Tuning a nanobody against a DUF86 domain-containing protein

A lone histidine sat amid the charged and hydrophobic side chains of a largely helical site, bordered by an arginine-rich loop. The site belonged to the target, a DUF86 domain-containing protein from Gemmatimonadota.

Target: MTSPESEARKALNRLLRAVEKSRREMESLAAAIRHAEGDDFPTDRYDEVADQLDFVTEFVHEEGRRLQNKILQAGGLEPGRVRRSST

Starting nanobody: EVQLVESGGGTVQPGGSLRLSCEVSGTSSIIGRMGWDRQAPGKQRELVATIKYNGGTNYADSVKGRFAISRDKDKNTVYLEMNNLKPEDTAVYYCDVEYWDYATGQLLHSWGQGTQVTVSS

Folding the sequences together gives this model.
């Protein structure tokens, strides 16, 4: 039986993949419009969308952290680092 | 497994400057929040600065106005510009990163081996 945590993690995975694809598609759109518009390219509008996509990426990371902290807290463990990189 | 390579530490006189770098490799995942911790002899490890994927920064009060964190998303590298260094900044500085693991849907956290910063008169 799938837990609510597992469903949330799957949804966060899908959301993050969708944001990554959206970023790539926006880059492709920007390239095409810049080619067609030249100096008239609306840089500010495209930068704003890119910033919004970065905010969604950060949202996924923050929700992942919150979910992990709640699981540790419910299990009687202190919130903390999951893993350390080594050489 | 991710690998973190820290560099830029050293010994300087008070008022001097150093620039720390940390390059992250070994994953195709987006590296999210990056930052720096430090630990001085006999003291607890403390957060120095963080930078979010969207560019938002946060600093410890003791370093505000003197340190600047930045990142290069293309190189998966985080930097710490340290200016007007003081003896109390002497510590081992650790690169500190979070990244998403698509296999488990979990946010993982890793630290480097540390680089020594010594500020001596």
């Amino acid at each position: 039986m799938t837990s609510p945590e597992s469903e949330a993690r799957k949804a966060l995975n899908r959301l993050l993949r969708a944001v990554e694809k959206s970023r790539r598609e926006m880059e492709s759109l920007a390239a095409a419009i810049r080619h067609a518009e030249g100096d008239d390219f609306p840089t500010d509008r495209y930068d704003e969308v890119a910033d919004q996509l970065d905010f969604v990426t950060e949202f996924v990371h923050e929700e992942g952290r919150r979910l992990q902290n709640k699981i540790l807290q419910a299990g009687g463990l202190e919130p903390g680092r999951v893993r350390r990189s080594s050489t | 497994e991710v690998q973190l390579v820290e560099s830029g530490g050293g010994t300087v006189q008070p008022g001097g400057s150093l620039r720390l770098s940390c390059e992250v490799s070994g994953t195709s995942s987006i590296i999210g929040r990056m930052g720096w911790d430090r630990q001085a002899p006999g003291k607890q490890r403390e957060l120095v600065a963080t930078i979010k994927y969207n560019g938002g920064t946060n600093y410890a009060d003791s370093v505000k106005g003197r340190f600047a964190i930045s990142r290069d998303k293309d190189k998966n590298t985080v930097y710490l510009e340290m200016n007007n260094l003081k003896p109390e900044d002497t510590a081992v500085y650790y690169c500190d990163v979070e990244y998403w693991d698509y296999a488990t849907g979990q946010l993982l956290h890793s630290w480097g081996q540390g680089t020594q910063v010594t500020v001596s008169s």

All structures and binding effects here were computed and would need experiments to confirm them. Numbering is sequential along each chain, without an antibody scheme, and every mutation was in the nanobody.

Round 1. Y102F+G105R changed CDR3, where Y102 lay against target L16 and R17 and hydrogen-bonded through its backbone to N13, while G105 grazed target R9 and N13. Incorporating the pair was predicted to reduce affinity sharply. No reliable pose emerged, though arginine may have been unwelcome near target R9.

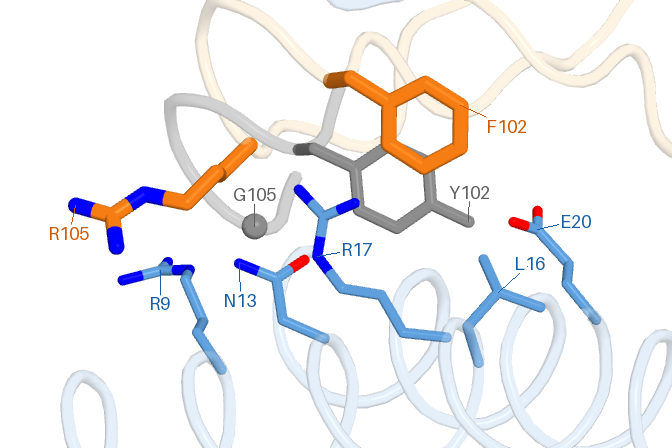
Y102F+G105R is overlaid on the earlier pose near target R9, N13, L16 and R17, with old side chains gray, new ones orange and target residues blue. Dashes in these pictures mark polar contacts in a single prediction; the description keeps to bonds found in a majority of the models.

Round 2. D96Y+Y99L replaced two CDR3 residues: D96, salt-bridged to target R81, and Y99, which lacked a lasting contact. When they were introduced, predicted binding declined steeply. The complex could not be modelled confidently, and losing the bridge was one possible cause.

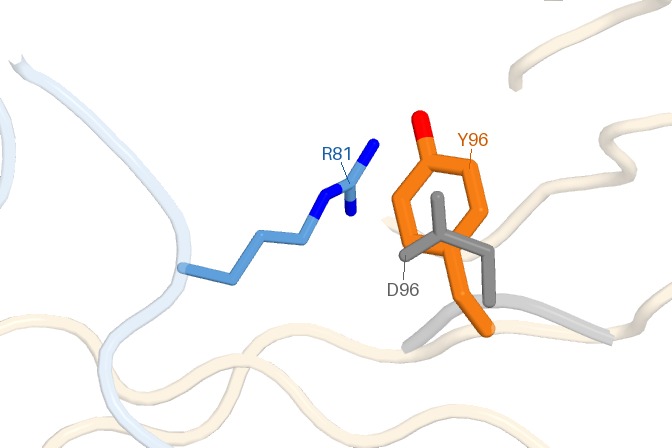
D96Y is overlaid on the earlier pose beside target R81.

Round 3. R33Y+L107K altered CDR1's R33, near the like-charged target R65, and CDR3's L107, which contacted target H61, R65 and Q68. Modelled binding seemed far weaker than the baseline's. The pose was uncertain, but lysine plausibly exchanged hydrophobic packing for repulsion from target R65.

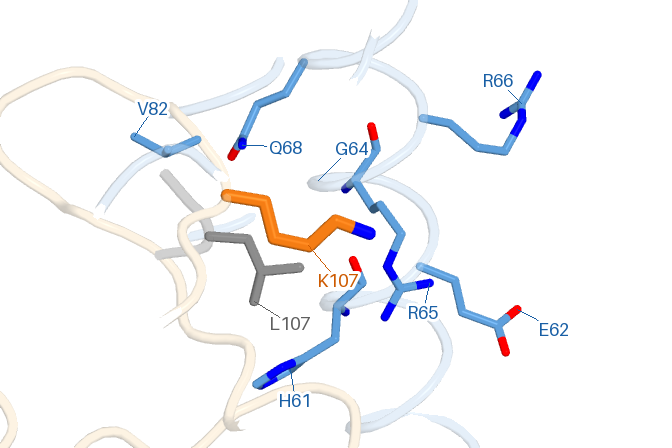
L107K is overlaid on the earlier pose near target H61, R65 and Q68.

Round 4. W100N+G105W+H109W changed CDR3. W100 had covered target L12, L16, V60 and G64 and hydrogen-bonded to N13, G105 had made little contact, and H109 had hydrogen-bonded to target R81. The computed outcome was negative for binding. Without a dependable pose, lost hydrophobic packing remained only a guess.

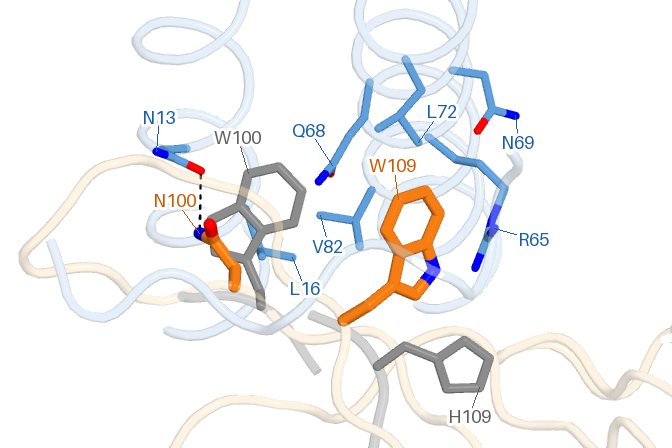
H109W+W100N is shown with target N13, L16, R65 and V82.

Round 5. E98I+Y99N replaced CDR3's E98, salt-bridged to target R65, and its unengaged neighbor. Incorporating them was expected to reduce affinity. No clear pose resulted, perhaps because isoleucine could not offset the arginine's charge.

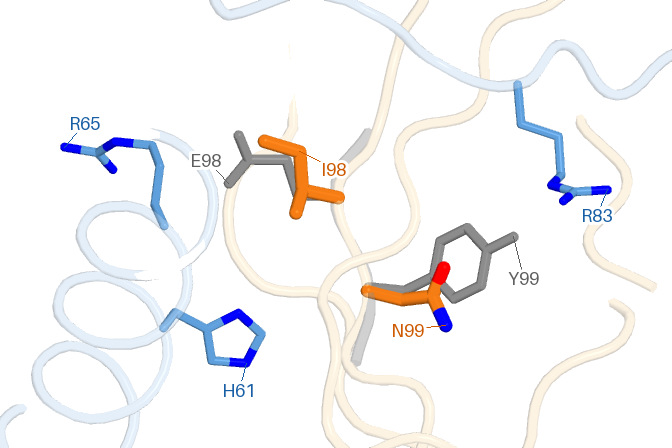
E98I+Y99N is shown with target H61, R65 and R83.

Round 6. R33K+Y102R changed the arginine near target R65 and the tyrosine lying on target L16 and R17. With both in the baseline, predicted binding declined. Placement was unreliable, but a new positive charge near target R17 may have hurt.

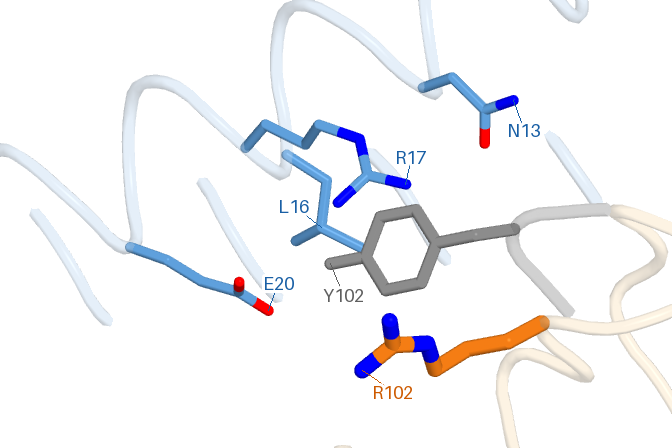
Y102R is overlaid on the earlier pose near target L16 and R17.

Round 7. Y53G+Y99L replaced the unengaged Y99 and CDR2's Y53, whose ring rested on target R23, D54 and T57. Modelled binding seemed weaker than the baseline's. No trustworthy pose was found, although glycine presumably forfeited the ring's packing.

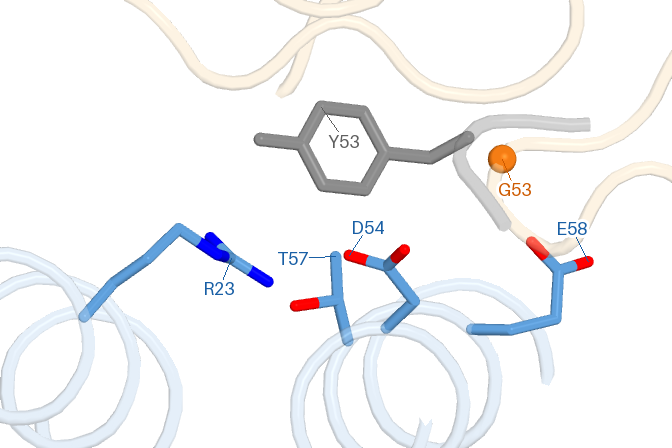
Y53G is shown with target R23, D54, T57 and E58.

Round 8. K52R+N54G altered CDR2, where K52 touched target E58 and salt-bridged to E62, and N54 lay against target D54, F55 and E58. The computed effect on binding was negative. The pose was unresolved, leaving the cause unclear, and the starting nanobody remained the baseline.

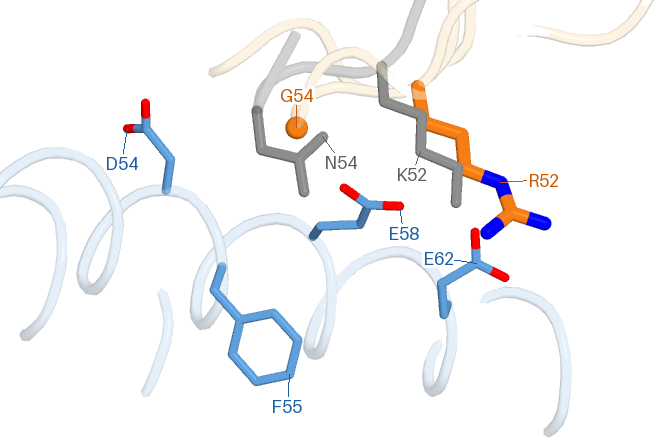
K52R+N54G is shown with target D54, F55, E58 and E62.

Round 9. G105E+H109R replaced the glycine skimming target R9 and N13 and the histidine bonded to target R81. Incorporating them was predicted to boost affinity, making this the new baseline. E105 packed against target K10 and N13 and salt-bridged to that lysine, while R109 only brushed target V82 and R83. The charge pairing may have outweighed losses elsewhere, including Y102's bond to target N13, but neither mutation was tested alone.

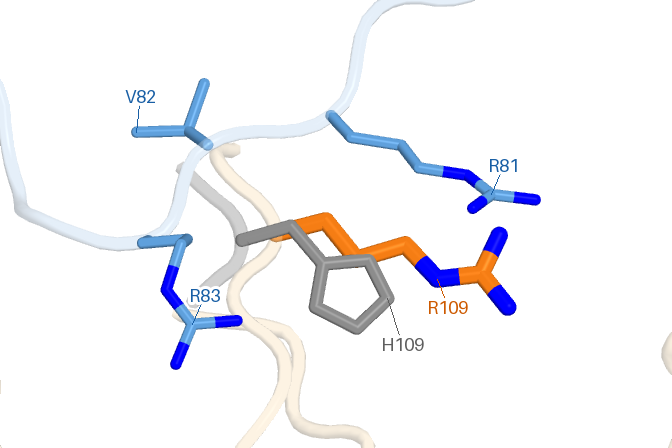
H109R is shown with target R81, V82 and R83.

Round 10. G32F+Q106W+L108F changed CDR1's G32, which grazed target H61, CDR3's Q106, which grazed target R9 and Q68, and L108, by now without a stable contact. When they were introduced, predicted binding improved, and all three were carried forward. F32 settled on target L16, T57 and H61, W106 on target R9, Q68, I71 and L72, and F108 on target V82 and R84. Together, the rings probably buried surface the smaller residues had left exposed.

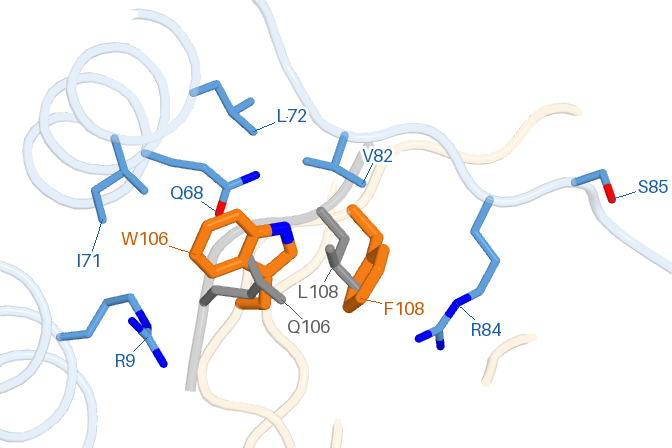
Q106W+L108F is shown with target R9, I71, L72, V82 and R84.

Round 11. R109Y+S110G changed R109, near the like-charged target R81 and backbone-bonded to target V82, and S110, which brushed target R84. Modelled binding seemed level with the baseline, which was retained. Y109 kept the backbone bond and hydrogen-bonded to target R81, while nanobody D101 gained a salt bridge to target R84. These favorable-looking contacts did not explain the tie.

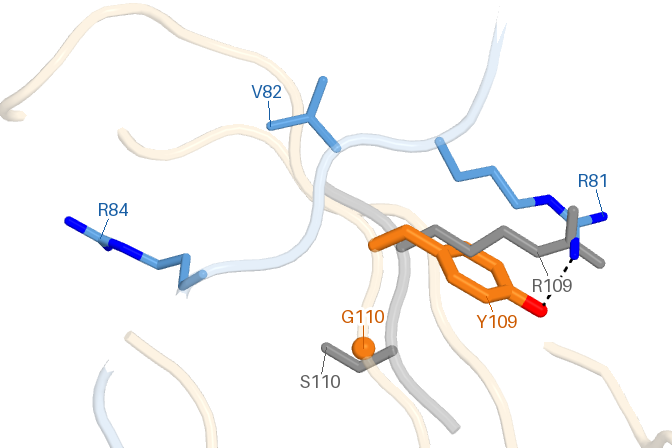
R109Y+S110G is shown with target R81, V82 and R84.

Round 12. F32Q+N54T replaced the ring on target L16, T57 and H61 and the asparagine against target D54, F55 and E58. The computed outcome was strongly negative for binding. Q32 contacted only target E58 and H61, whereas T54 kept its neighbors and added a hydrogen bond to target E58. Lost hydrophobic packing at position 32 seemed the likelier cause.

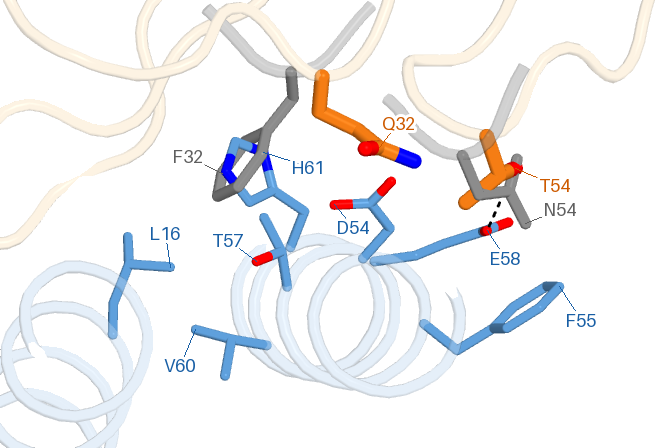
F32Q+N54T is shown with target L16, T57, E58 and H61.

Round 13. F32G+L107I changed that same ring and the leucine against target H61 and R65. Incorporating both was predicted to reduce affinity. G32 hardly reached target H61, and nanobody E98 lost a hydrogen bond to that histidine. Because I107 kept the leucine's contacts and added target G64, the missing ring was probably responsible.

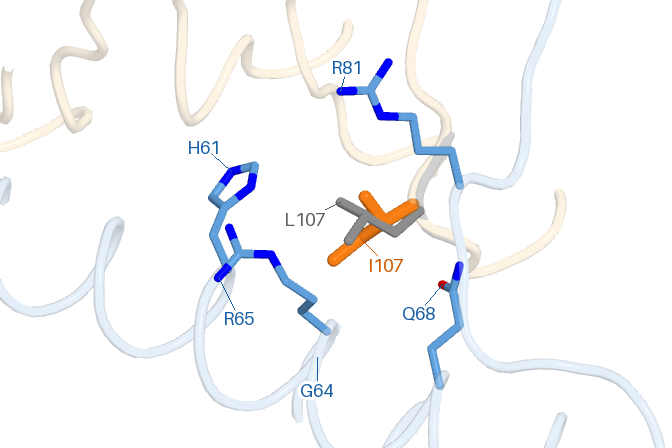
L107I is shown with target H61, G64, R65 and Q68.

Round 14. Y53K+T104S replaced the tyrosine on target R23, D54 and T57, now also hydrogen-bonded to that arginine, and a CDR3 threonine grazing target R9. Once they were introduced, predicted binding declined. S104 made a backbone hydrogen bond to target R9, but K53 lost the ring's contacts and approached target R23, suggesting repulsion. Nanobody K73 also lost its salt bridge to target D54.

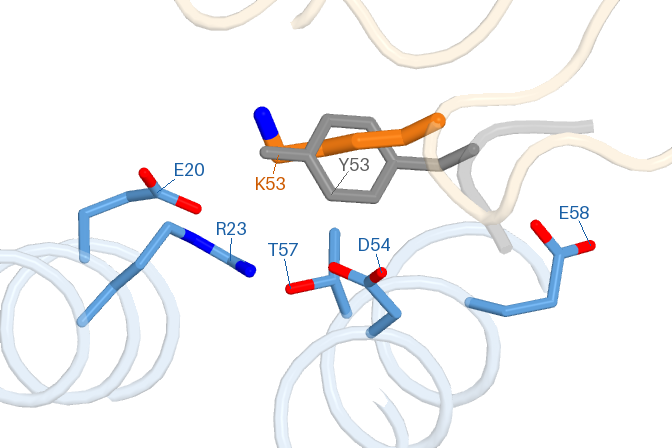
Y53K is shown with target R23, D54 and T57.

Round 15. W100Q+F108Y altered the tryptophan on target N13 and L16 and the phenylalanine on target V82 and R84. Modelled binding seemed about equal, so the baseline stood. Q100 preserved the hydrogen bond to target N13, Y108 lay against target R83 and R84, and nanobody E105 salt-bridged to target R17. Polar contacts may have compensated for lost packing.

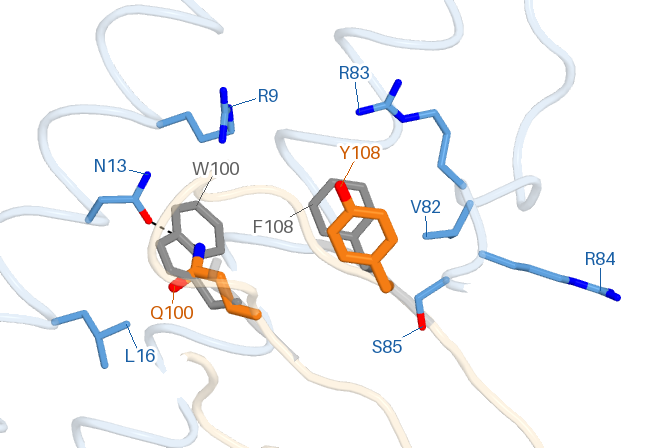
W100Q+F108Y is shown with target N13, L16, R83 and R84.

Round 16. R33D+Y53F changed the arginine near target R65 and the tyrosine bonded to target R23. The computed effect on binding was flat, and neither mutation was kept. D33 salt-bridged to target R65 but neared the acidic target E58, perhaps trading one repulsion for another. F53 retained its packing without the hydroxyl's bond, suggesting that the ring mattered more.

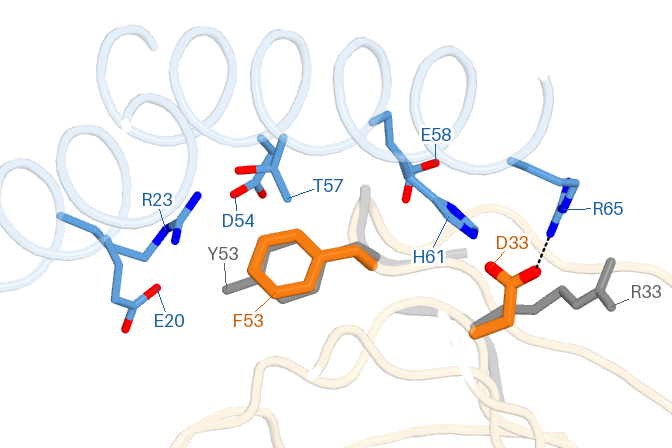
R33D+Y53F is shown with target R23, E58 and R65.

Round 17. I30L+L107I changed CDR1's I30, against target L16 and E20, and L107, against target H61 and R65. Incorporating them was predicted to boost affinity, and the variant became the baseline. L30 kept the same partners, I107 exchanged target H61 for G64 while retaining its backbone bond to target Q68, and nanobody W100 regained target L12. A closer fit was plausible, though the contacts did not settle which mutation helped.

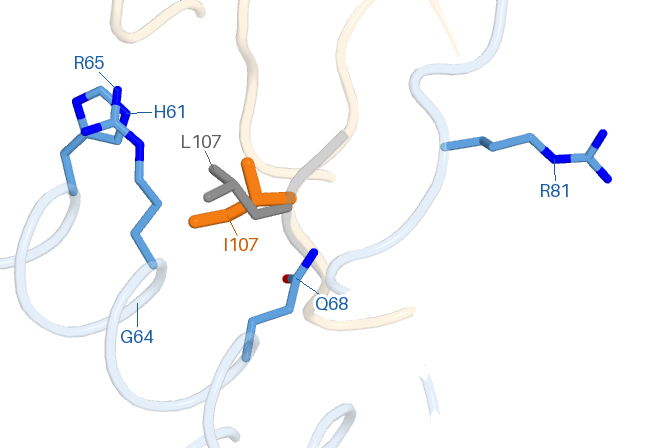
L107I is shown beside target H61, G64, R65 and Q68.

Round 18. L30E+F32Y+I107W replaced the leucine on target L16 and E20, the phenylalanine on target L16, T57, V60 and H61, and the isoleucine on target G64 and R65. With these in the baseline, predicted binding declined steeply. E30 faced the like-charged target E20, Y32 shifted to target E58 and H61, and W107 contacted target R65, Q68 and G80. Repulsion and lost packing around target L16 probably both contributed.

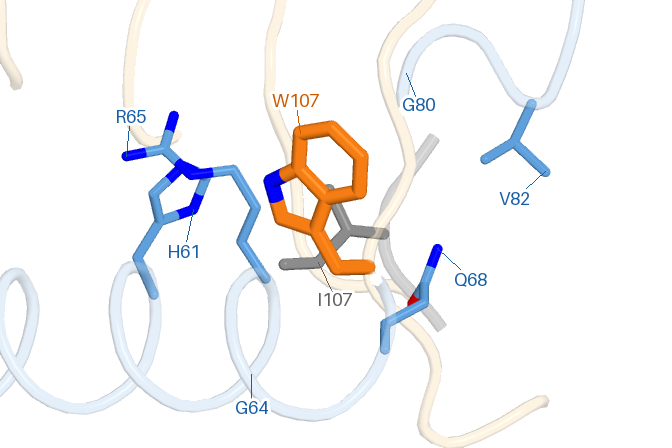
I107W is shown with target G64, R65, Q68 and G80.

The best design came from round 17. It carried I30L+G32F+G105E+Q106W+L107I+L108F+H109R, had a confidently modelled interface and was predicted to bind far better than the starting nanobody.

Final nanobody: EVQLVESGGGTVQPGGSLRLSCEVSGTSSLIFRMGWDRQAPGKQRELVATIKYNGGTNYADSVKGRFAISRDKDKNTVYLEMNNLKPEDTAVYYCDVEYWDYATEWIFRSWGQGTQVTVSS

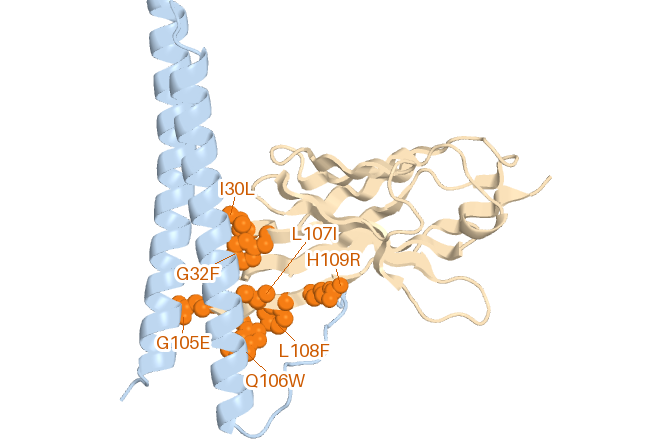
The final complex shows the target in pale blue, the nanobody in pale orange and the mutated side chains as orange spheres.

The predictions favored hydrophobic coverage of the target's helices: leucine at nanobody position 30 and phenylalanine at 32 around target L16, tryptophan at 106 against target I71 and L72, and isoleucine at 107 beside target G64. They also favored an aromatic ring at 53, glutamate at 105 near target K10, and keeping nanobody Y102 and E98, the latter paired with target R65. Positions 33, 100, 108 and 109 each tolerated an alternative. Changes to avoid included glycine, glutamine or tyrosine at 32, negative charge at 30, and positive charge at 53, 102, 105 or 107, all near target arginines. Because mutations always came in groups, each preference remained an inference.